Biochemist: Our target is the DUF2591 domain-containing protein from Morganellaceae, and its sequence, possibly one domain of the whole, is MKIKTSKLTGRALNYAVALAVGGYELIPVPPDIDGKNEGMVLAPVGYLENGYTFPPKGGLRIDFFVKQYSSDWRECGELINNYWIDLMFEEVEGVNYCYASPPHLMGDYATANTAQEAICRAVVMLGVGNEVEIPEELINAN
Biochemist: The binder is a 63-residue minibinder, which starts as MTELQRRYRKFVKKAAKAVGIPESEVEEALEAVDNGLDLSNKAFMKIHRQYFRYRVRKKLGLQ

Predicted structure:
């Protein structure tokens, strides 16, 4: 399902950031001992080749390996540094907004009510565009 | 014309106007960076920041 980048939040936003920054590939979930696992997971490139197994805890969600870019400052801070994201804060009608722009967007920017969301949306704009294909299980998730 | 060329041309024109410098100066700053944008290029980063701030303030109706 295509979702506007300006509307991405939560797990959908984190998934979109993973698509934008790269280093992931969509792979089939390996069968369990009963041969019944089906579906896809966005996994780090080379995960199966390195002999890692899927952890069964927490289920086999498409975004299991996706970092918490929009809620974990450590992950979000790496985005700032890697993309040299400029931030601007304004209060509009009593509501705080953040505007985020990497130089690669050539003056275009993302906005959100938090810096982390604005930074993530800006990265998605750069790496994917203004719309993102989001798996249905992430629509309205969280 | 490619989408990248269109974005490049639009940036040069609008940033030059917003910053108050000739288009050739913006183009020189862009050409001083490699294909991956040299983020340490101070002239380019200054132009980008001024243009970014101009766009946000214009959208909000601020001076």
């Amino acid at each position: 399902m295509k979702i506007k980048t300006s509307k991405l939040t939560g797990r959908a936003l984190n998934y979109a950031v993973a698509l934008a920054v790269g280093g992931y590939e969509l792979i089939p979930v390996p069968p369990d001992i009963d041969g019944k696992n089906e579906g896809m997971v966005l996994a780090p490139v080379g995960y199966l080749e390195n002999g890692y197994t899927f952890p069964p805890k927490g289920g086999l969600r498409i975004d299991f390996f996706v970092k918490q870019y929009s809620s974990d400052w450590r992950e979000c801070g790496e985005l700032i540094n890697n993309y040299w994201i400029d931030l601007m804060f304004e209060e509009v009608e009593g509501v705080n907004y953040c505007y985020a722009s990497p130089p690669h967007l050539m003056g275009d920017y993302a906005t959100a009510n938090t810096a982390q969301e604005a930074i993530c949306r800006a990265v998605v704009m750069l790496g994917v565009g203004n719309e993102v294909e989001i798996p249905e299980e992430l629509i309205n998730a969280n | 014309m490619t989408e990248l060329q269109r974005r490049y041309r639009k940036f040069v024109k609008k940033a030059a106007k917003a910053v108050g410098i000739p288009e050739s100066e913006v183009e020189e700053a862009l050409e001083a960076v490699d294909n991956g944008l040299d983020l340490s290029n101070k002239a380019f980063m200054k132009i980008h920041r001024q243009y970014f701030r101009y766009r946000v303030r214009k959208k909000l109706g601020l001076q």
Biochemist: Every structure and every binding effect we discuss is computed; nothing here has been measured. The first variant is Gly36→Leu, in a binder loop. What does Gly36 touch, and what does leucine do?

Structural biologist: We can't say what Gly36 touches, because the starting design has no trustworthy predicted placement on the target. The swap is predicted to weaken binding, so the start remains the incumbent. Leu36 has no reliable placement either, so the contacts can't explain the drop. One possibility is that a bulky side chain suits this loop less well than glycine.

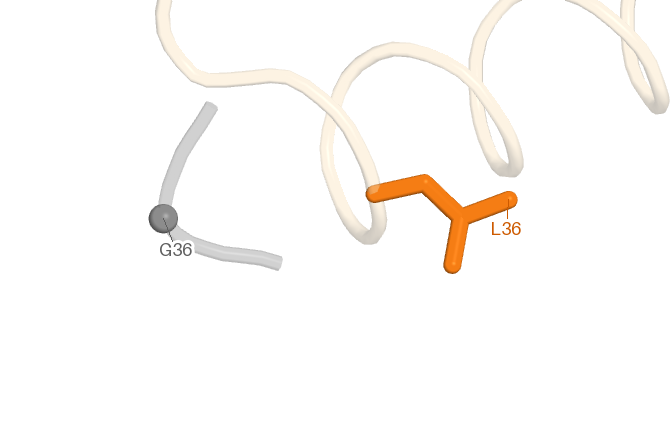
Close-up of Gly36→Leu on the binder, with the old side chain in gray and the new one in orange; no target residue, which would be blue, is close enough to be drawn. Each close-up shows one of several predicted models, with close polar atoms joined by dashes; the text goes by what most predictions agree on, which may be fewer bonds.

Biochemist: Next, Arg55→Tyr, in the binder's third helix. This trades a positive charge for an aromatic ring.

Structural biologist: Arg55's partners are equally unknown in the starting design. By the score, the tyrosine variant is inferior, and the incumbent stays. It too lacks a dependable pose, so any reason is tentative, but the lost positive charge may matter on a target surface that includes acidic residues.

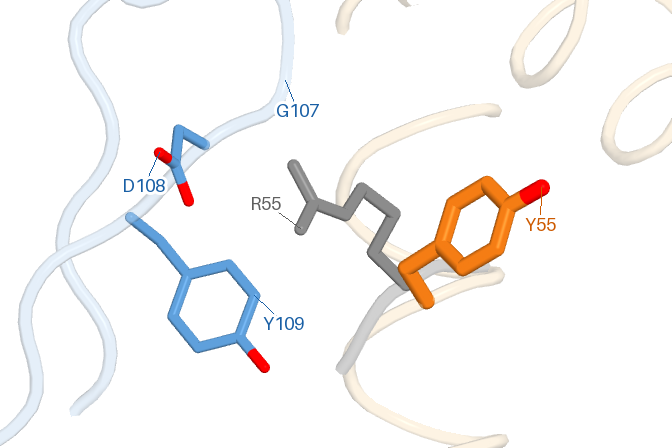
Close-up of Arg55→Tyr on the binder, with the target's Gly107, Asp108 and Tyr109.

Biochemist: Phe11→His is in the first helix. Does a smaller, more polar ring help there or hurt?

Structural biologist: With no confident pose, Phe11 has no contacts we can trust. Histidine is predicted to strengthen binding by a large margin, and this variant becomes the incumbent. The model now commits to a placement in which the His11 side chain hydrogen-bonds to the backbone of the target's Met106 and also rests against that residue. A likely reason is that histidine can form such a bond, while phenylalanine's side chain cannot.

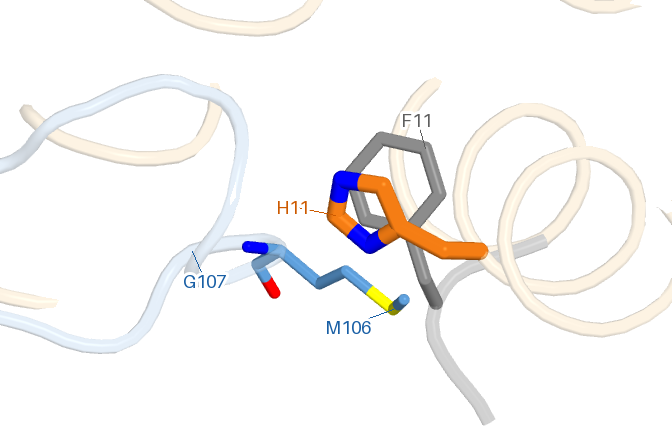
Close-up of Phe11→His on the binder, with the target's Met106 and Gly107.

Biochemist: Now there are contacts to reason from. Tyr8→Phe, also in the first helix, removes one hydroxyl. What is that hydroxyl doing?

Structural biologist: Tyr8's side chain hydrogen-bonds to the backbone of the target's His104, and its ring lies against His104 and Met106. Even so, predicted binding is improved without it, and Phe8 is carried forward. The ring keeps both packing contacts and gives up the hydrogen bond. Perhaps a purely nonpolar ring suits this spot better than one carrying a polar group.

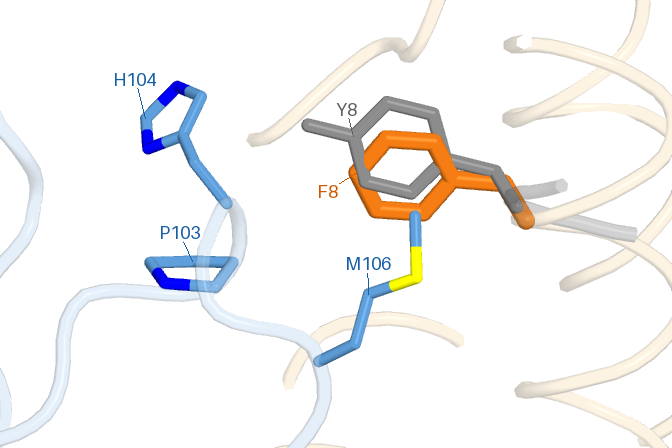
Close-up of Tyr8→Phe on the binder, with the target's Pro103, His104 and Met106.

Biochemist: Leu37→Ile, in the loop, only moves a branch of the side chain. Can that matter?

Structural biologist: Leu37 has just a marginal contact with the target's His104. The swap is nevertheless predicted to be advantageous, and Ile37 joins the incumbent. Ile37 itself has no steady contact with the target. Elsewhere, Phe8 gains Pro103 and Leu39 gains His104, while Leu60 loses Tyr99. These mixed shifts don't really account for the gain.

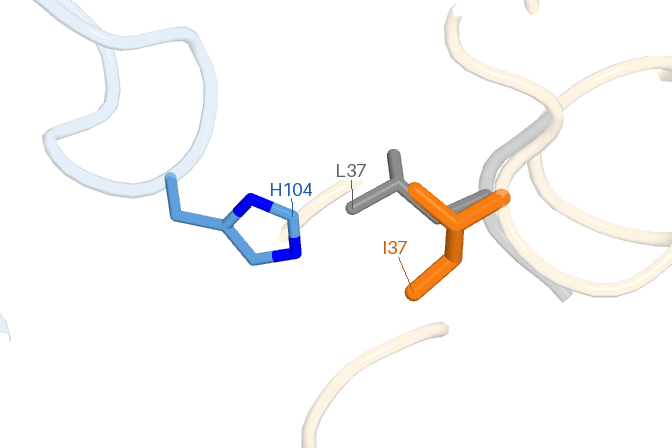
Close-up of Leu37→Ile on the binder, with the target's His104.

Biochemist: Leu4→Gln, near the start of the first helix, puts a polar side chain in place of a greasy one.

Structural biologist: Leu4 only grazes the target's His104 and Met106. Predicted binding is reduced with glutamine, so Leu4 stays. Gln4 makes no lasting contact. Val12 and Ala15 now reach Met106 and Ile37 reaches His104, but Arg7 loses Met106, Phe8 loses Pro103, and His48 loses its hydrogen bond to the backbone of Ser101. Losing a nonpolar side chain at the edge of the interface may be part of the cost.

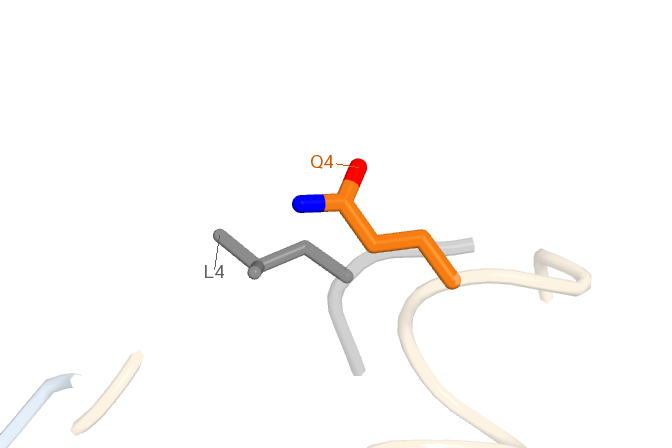
Close-up of Leu4→Gln on the binder, with no target residue close enough to be drawn.

Biochemist: Val56→Phe, in the third helix, makes a nonpolar residue much larger. Is there room?

Structural biologist: Val56 sits against the target's Met88, Tyr99 and Tyr109. The phenylalanine variant is far inferior by the score, and the incumbent is kept. The model loses its confident placement altogether. Phenylalanine is just as nonpolar, so size is the likelier problem: the ring may be too big for the space valine fills.

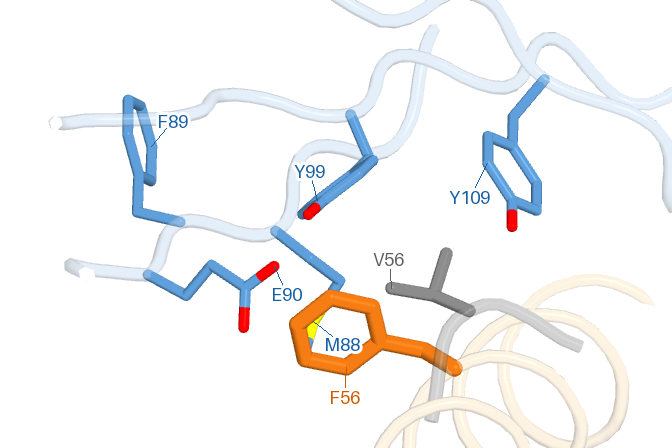
Close-up of Val56→Phe on the binder, with the target's Met88, Phe89, Glu90, Tyr99 and Tyr109.

Biochemist: Back to position 4, this time with Leu4→Phe. It stays nonpolar and gains reach.

Structural biologist: It replaces the same leucine, with its faint contacts to His104 and Met106. This swap, too, is predicted to weaken binding, and Leu4 is retained. Phe4 does pack against Met106, and Ile37, Arg49 and Leu60 pick up His104, Asp86 and Tyr99. Against that, Phe8 loses Pro103 and Arg57 loses Met88. The contact changes point both ways, so they don't settle why.

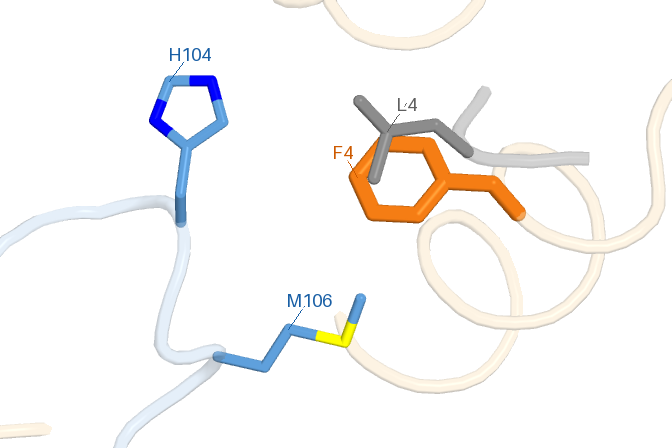
Close-up of Leu4→Phe on the binder, with the target's His104 and Met106.

Biochemist: Two swaps together now, both in the third helix: Phe52→His and Val56→Trp. What do the original residues hold?

Structural biologist: Phe52 has the broadest contact of all, covering the target's Asp86, Leu87, Met88, Tyr99, Ala100, Ser101 and Tyr109. Val56 shares Met88, Tyr99 and Tyr109 with it. The pair is predicted to be severely damaging, so both originals stay. No reliable pose survives. A more polar ring at 52 and a much bulkier one at 56 could each contribute, but this variant can't separate them.

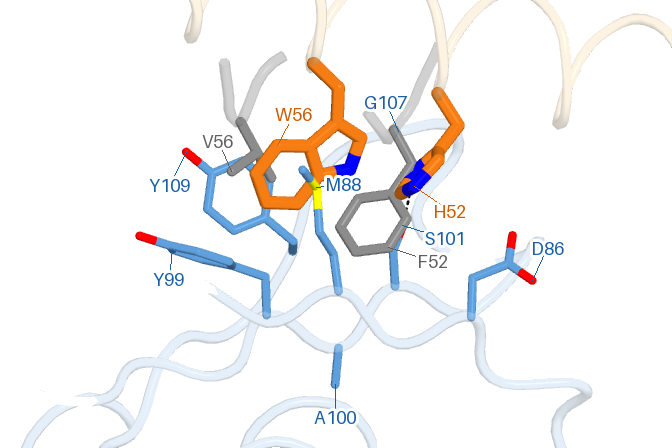
Close-up of Phe52→His and Val56→Trp on the binder, with the target's Asp86, Met88, Tyr99, Ala100, Ser101, Gly107 and Tyr109.

Biochemist: Then Phe52→Gln by itself should tell us something about that position.

Structural biologist: It puts position 52 to the test alone, against the same wide set of contacts. Predicted binding is greatly reduced, and Phe52 remains. Once more the model finds no confident placement. Glutamine is polar and has no ring, so it probably can't replace the nonpolar aromatic surface that phenylalanine offers.

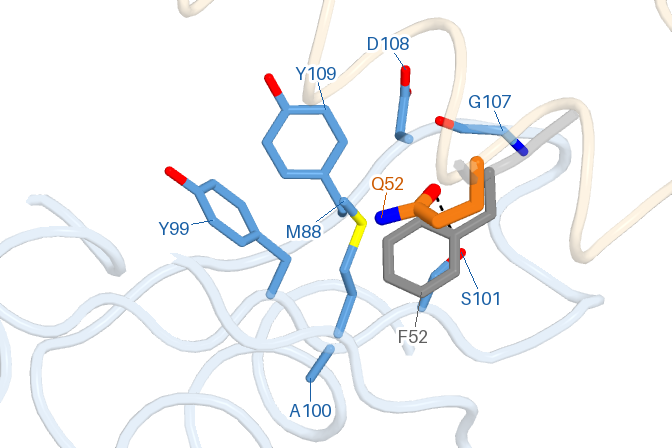
Close-up of Phe52→Gln on the binder, with the target's Met88, Tyr99, Ala100, Ser101, Gly107, Asp108 and Tyr109.

Biochemist: Another pair: Phe8→Leu in the first helix with His48→Arg in the third.

Structural biologist: Phe8 packs against the target's Pro103, His104 and Met106. His48's side chain hydrogen-bonds to the backbone of Ser101 and also touches Ser101 and Pro103. Together the swaps are predicted to weaken binding badly, and the incumbent holds. The pose is lost. Leucine lacks the aromatic ring and arginine is larger and charged, but we can't tell which swap does the harm.

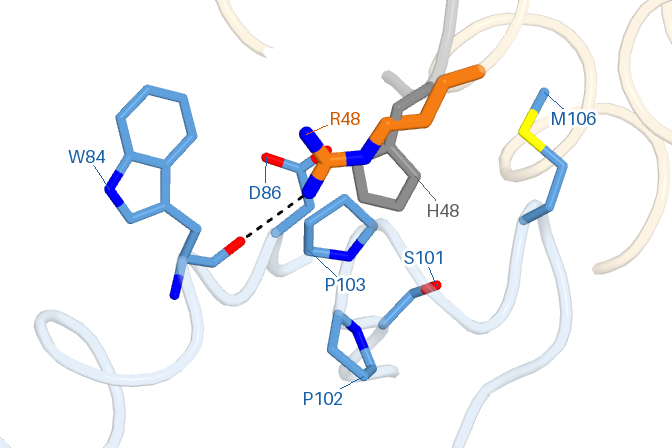
Close-up of His48→Arg on the binder, with the target's Trp84, Asp86, Ser101, Pro102, Pro103 and Met106.

Biochemist: Leu39→Met in the loop comes with Arg49→Gly in the third helix. Arg49 looks like a risky one to remove.

Structural biologist: It does form a salt bridge with the target's Asp86, while Leu39 packs against Trp84, Pro103 and His104. Still, the pair is superior by the score and becomes the incumbent. Met39 keeps all three of its predecessor's contacts, and Gly49 hardly meets Asp86. Arg53 now makes the salt bridge to Asp86, and its side chain hydrogen-bonds to the backbone of Leu87. Leu62 gains Glu90, though Arg57 gives up its salt bridge there. Arg53 taking over Asp86 may explain why losing Arg49 is affordable, but neither swap can claim the gain alone.

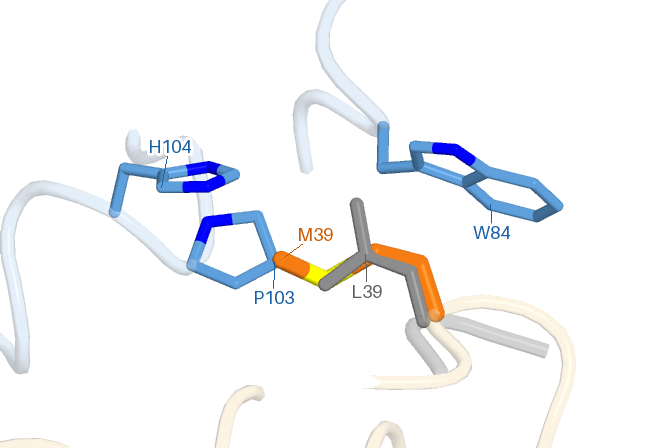
Close-up of Leu39→Met on the binder, with the target's Trp84, Pro103 and His104.

Biochemist: Phe8→Glu puts a negative charge where the aromatic ring was.

Structural biologist: That ring still spans Pro103, His104 and Met106. The swap is predicted to be highly damaging, and Phe8 stays. Glu8 keeps only Met106. Met45 gains Trp84 and Arg55 gains contacts at Gly107 and Asp108, yet these don't make up for the loss. A charged side chain is probably a poor match for a spot that favors a nonpolar ring.

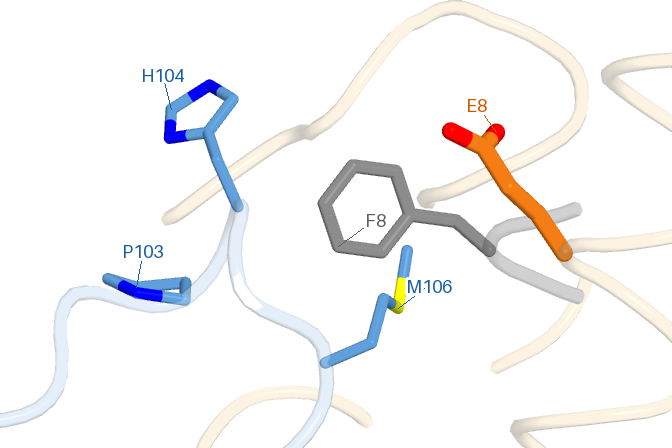
Close-up of Phe8→Glu on the binder, with the target's Pro103, His104 and Met106.

Biochemist: His48→Glu and Phe52→Asn, both in the third helix, arrive together.

Structural biologist: At stake are His48's contacts with Ser101 and Pro103, including the hydrogen bond to Ser101's backbone, and Phe52's wide nonpolar contact. Predicted binding falls sharply, so neither swap is kept. No trustworthy pose remains. Asparagine is small and polar, which fits the poor result for Phe52→Gln; what glutamate adds to the damage is unclear.

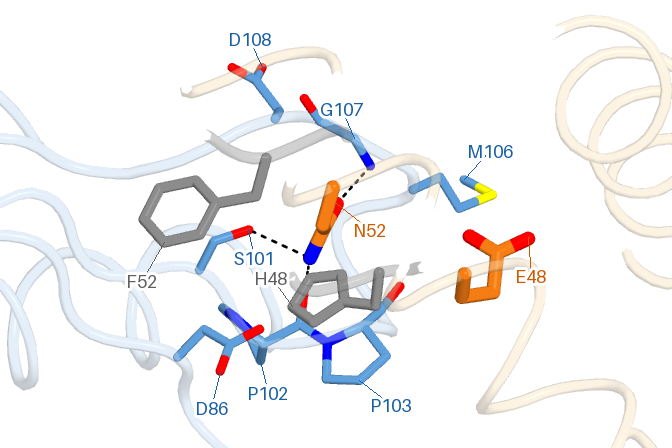
Close-up of Phe52→Asn and His48→Glu on the binder, with the target's Asp86, Ser101, Pro102, Pro103, Met106, Gly107 and Asp108.

Biochemist: Ser40→Asp, in the loop, adds a negative charge. What is serine's role?

Structural biologist: Ser40 packs against the target's Trp84. The swap is predicted to be tolerated, with binding essentially unchanged, so the incumbent keeps its serine. Asp40 has only a slight contact with Trp84, which suggests that this contact contributes little.

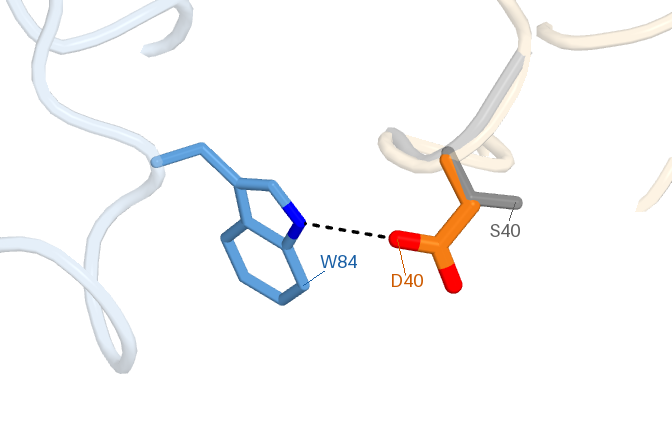
Close-up of Ser40→Asp on the binder, with the target's Trp84.

Biochemist: And Phe52→Pro, in the third helix, with Leu62→Lys in the loop after it?

Structural biologist: Phe52 is the broad contact we keep meeting, and Leu62 rests against the target's Glu90. The pair is far inferior by the score, and the incumbent stands. The confident pose disappears. Proline disfavors the middle of a helix and also removes the aromatic ring, so it is a plausible culprit, but the lysine's share can't be isolated.

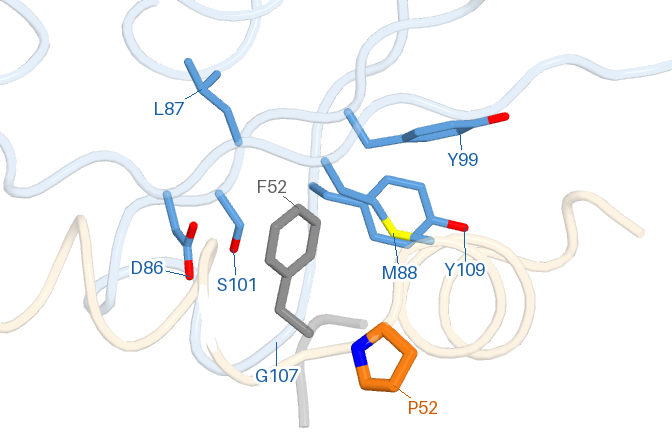
Close-up of Phe52→Pro on the binder, with the target's Asp86, Leu87, Met88, Tyr99, Ser101, Gly107 and Tyr109.

Biochemist: So which design ends up on top?

Structural biologist: The incumbent with Phe8, His11, Ile37, Met39 and Gly49. It is predicted to bind far better than the start, and its modelled interface is confident. Its sequence is MTELQRRFRKHVKKAAKAVGIPESEVEEALEAVDNGIDMSNKAFMKIHGQYFRYRVRKKLGLQ

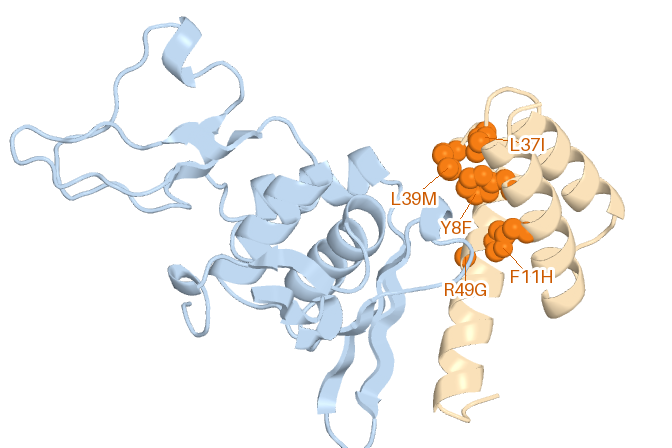
The whole final complex, with the target in pale blue, the binder in pale orange, and the side chains that differ from the start shown as orange spheres.

Biochemist: What does this target want from a binder, then?

Structural biologist: The predictions favor a nonpolar core on the third helix. Position 52 wants phenylalanine: glutamine alone is very damaging, and histidine, asparagine and proline all fail in company. Position 56 wants something compact like valine, since phenylalanine alone is far worse and tryptophan fails alongside another swap.

On the first helix, position 8 favors a plain aromatic ring against Pro103, His104 and Met106. Phenylalanine beats tyrosine, glutamate is very poor, and leucine is tested only in a failing pair. Position 11 favors histidine, which can bond to Met106's backbone. Leucine at position 4 is better than glutamine or phenylalanine, for reasons the contacts leave open.

Biochemist: And the charged and polar positions?

Structural biologist: Arginines suit the target's acidic residues: in the final model Arg53 pairs with Asp86 and Arg55 with Asp108, and replacing Arg55 with tyrosine is unfavorable. His48 looks worth keeping for Ser101 and Pro103, though its replacements are tried only in pairs. In the loop, Gly36 is better than leucine, Ile37 better than leucine, and position 40 accepts serine or aspartate. Met39 and Gly49 are favored as a pair, with their separate effects unknown. Above all, avoid polar residues at 52, a large ring at 56 and a negative charge at 8.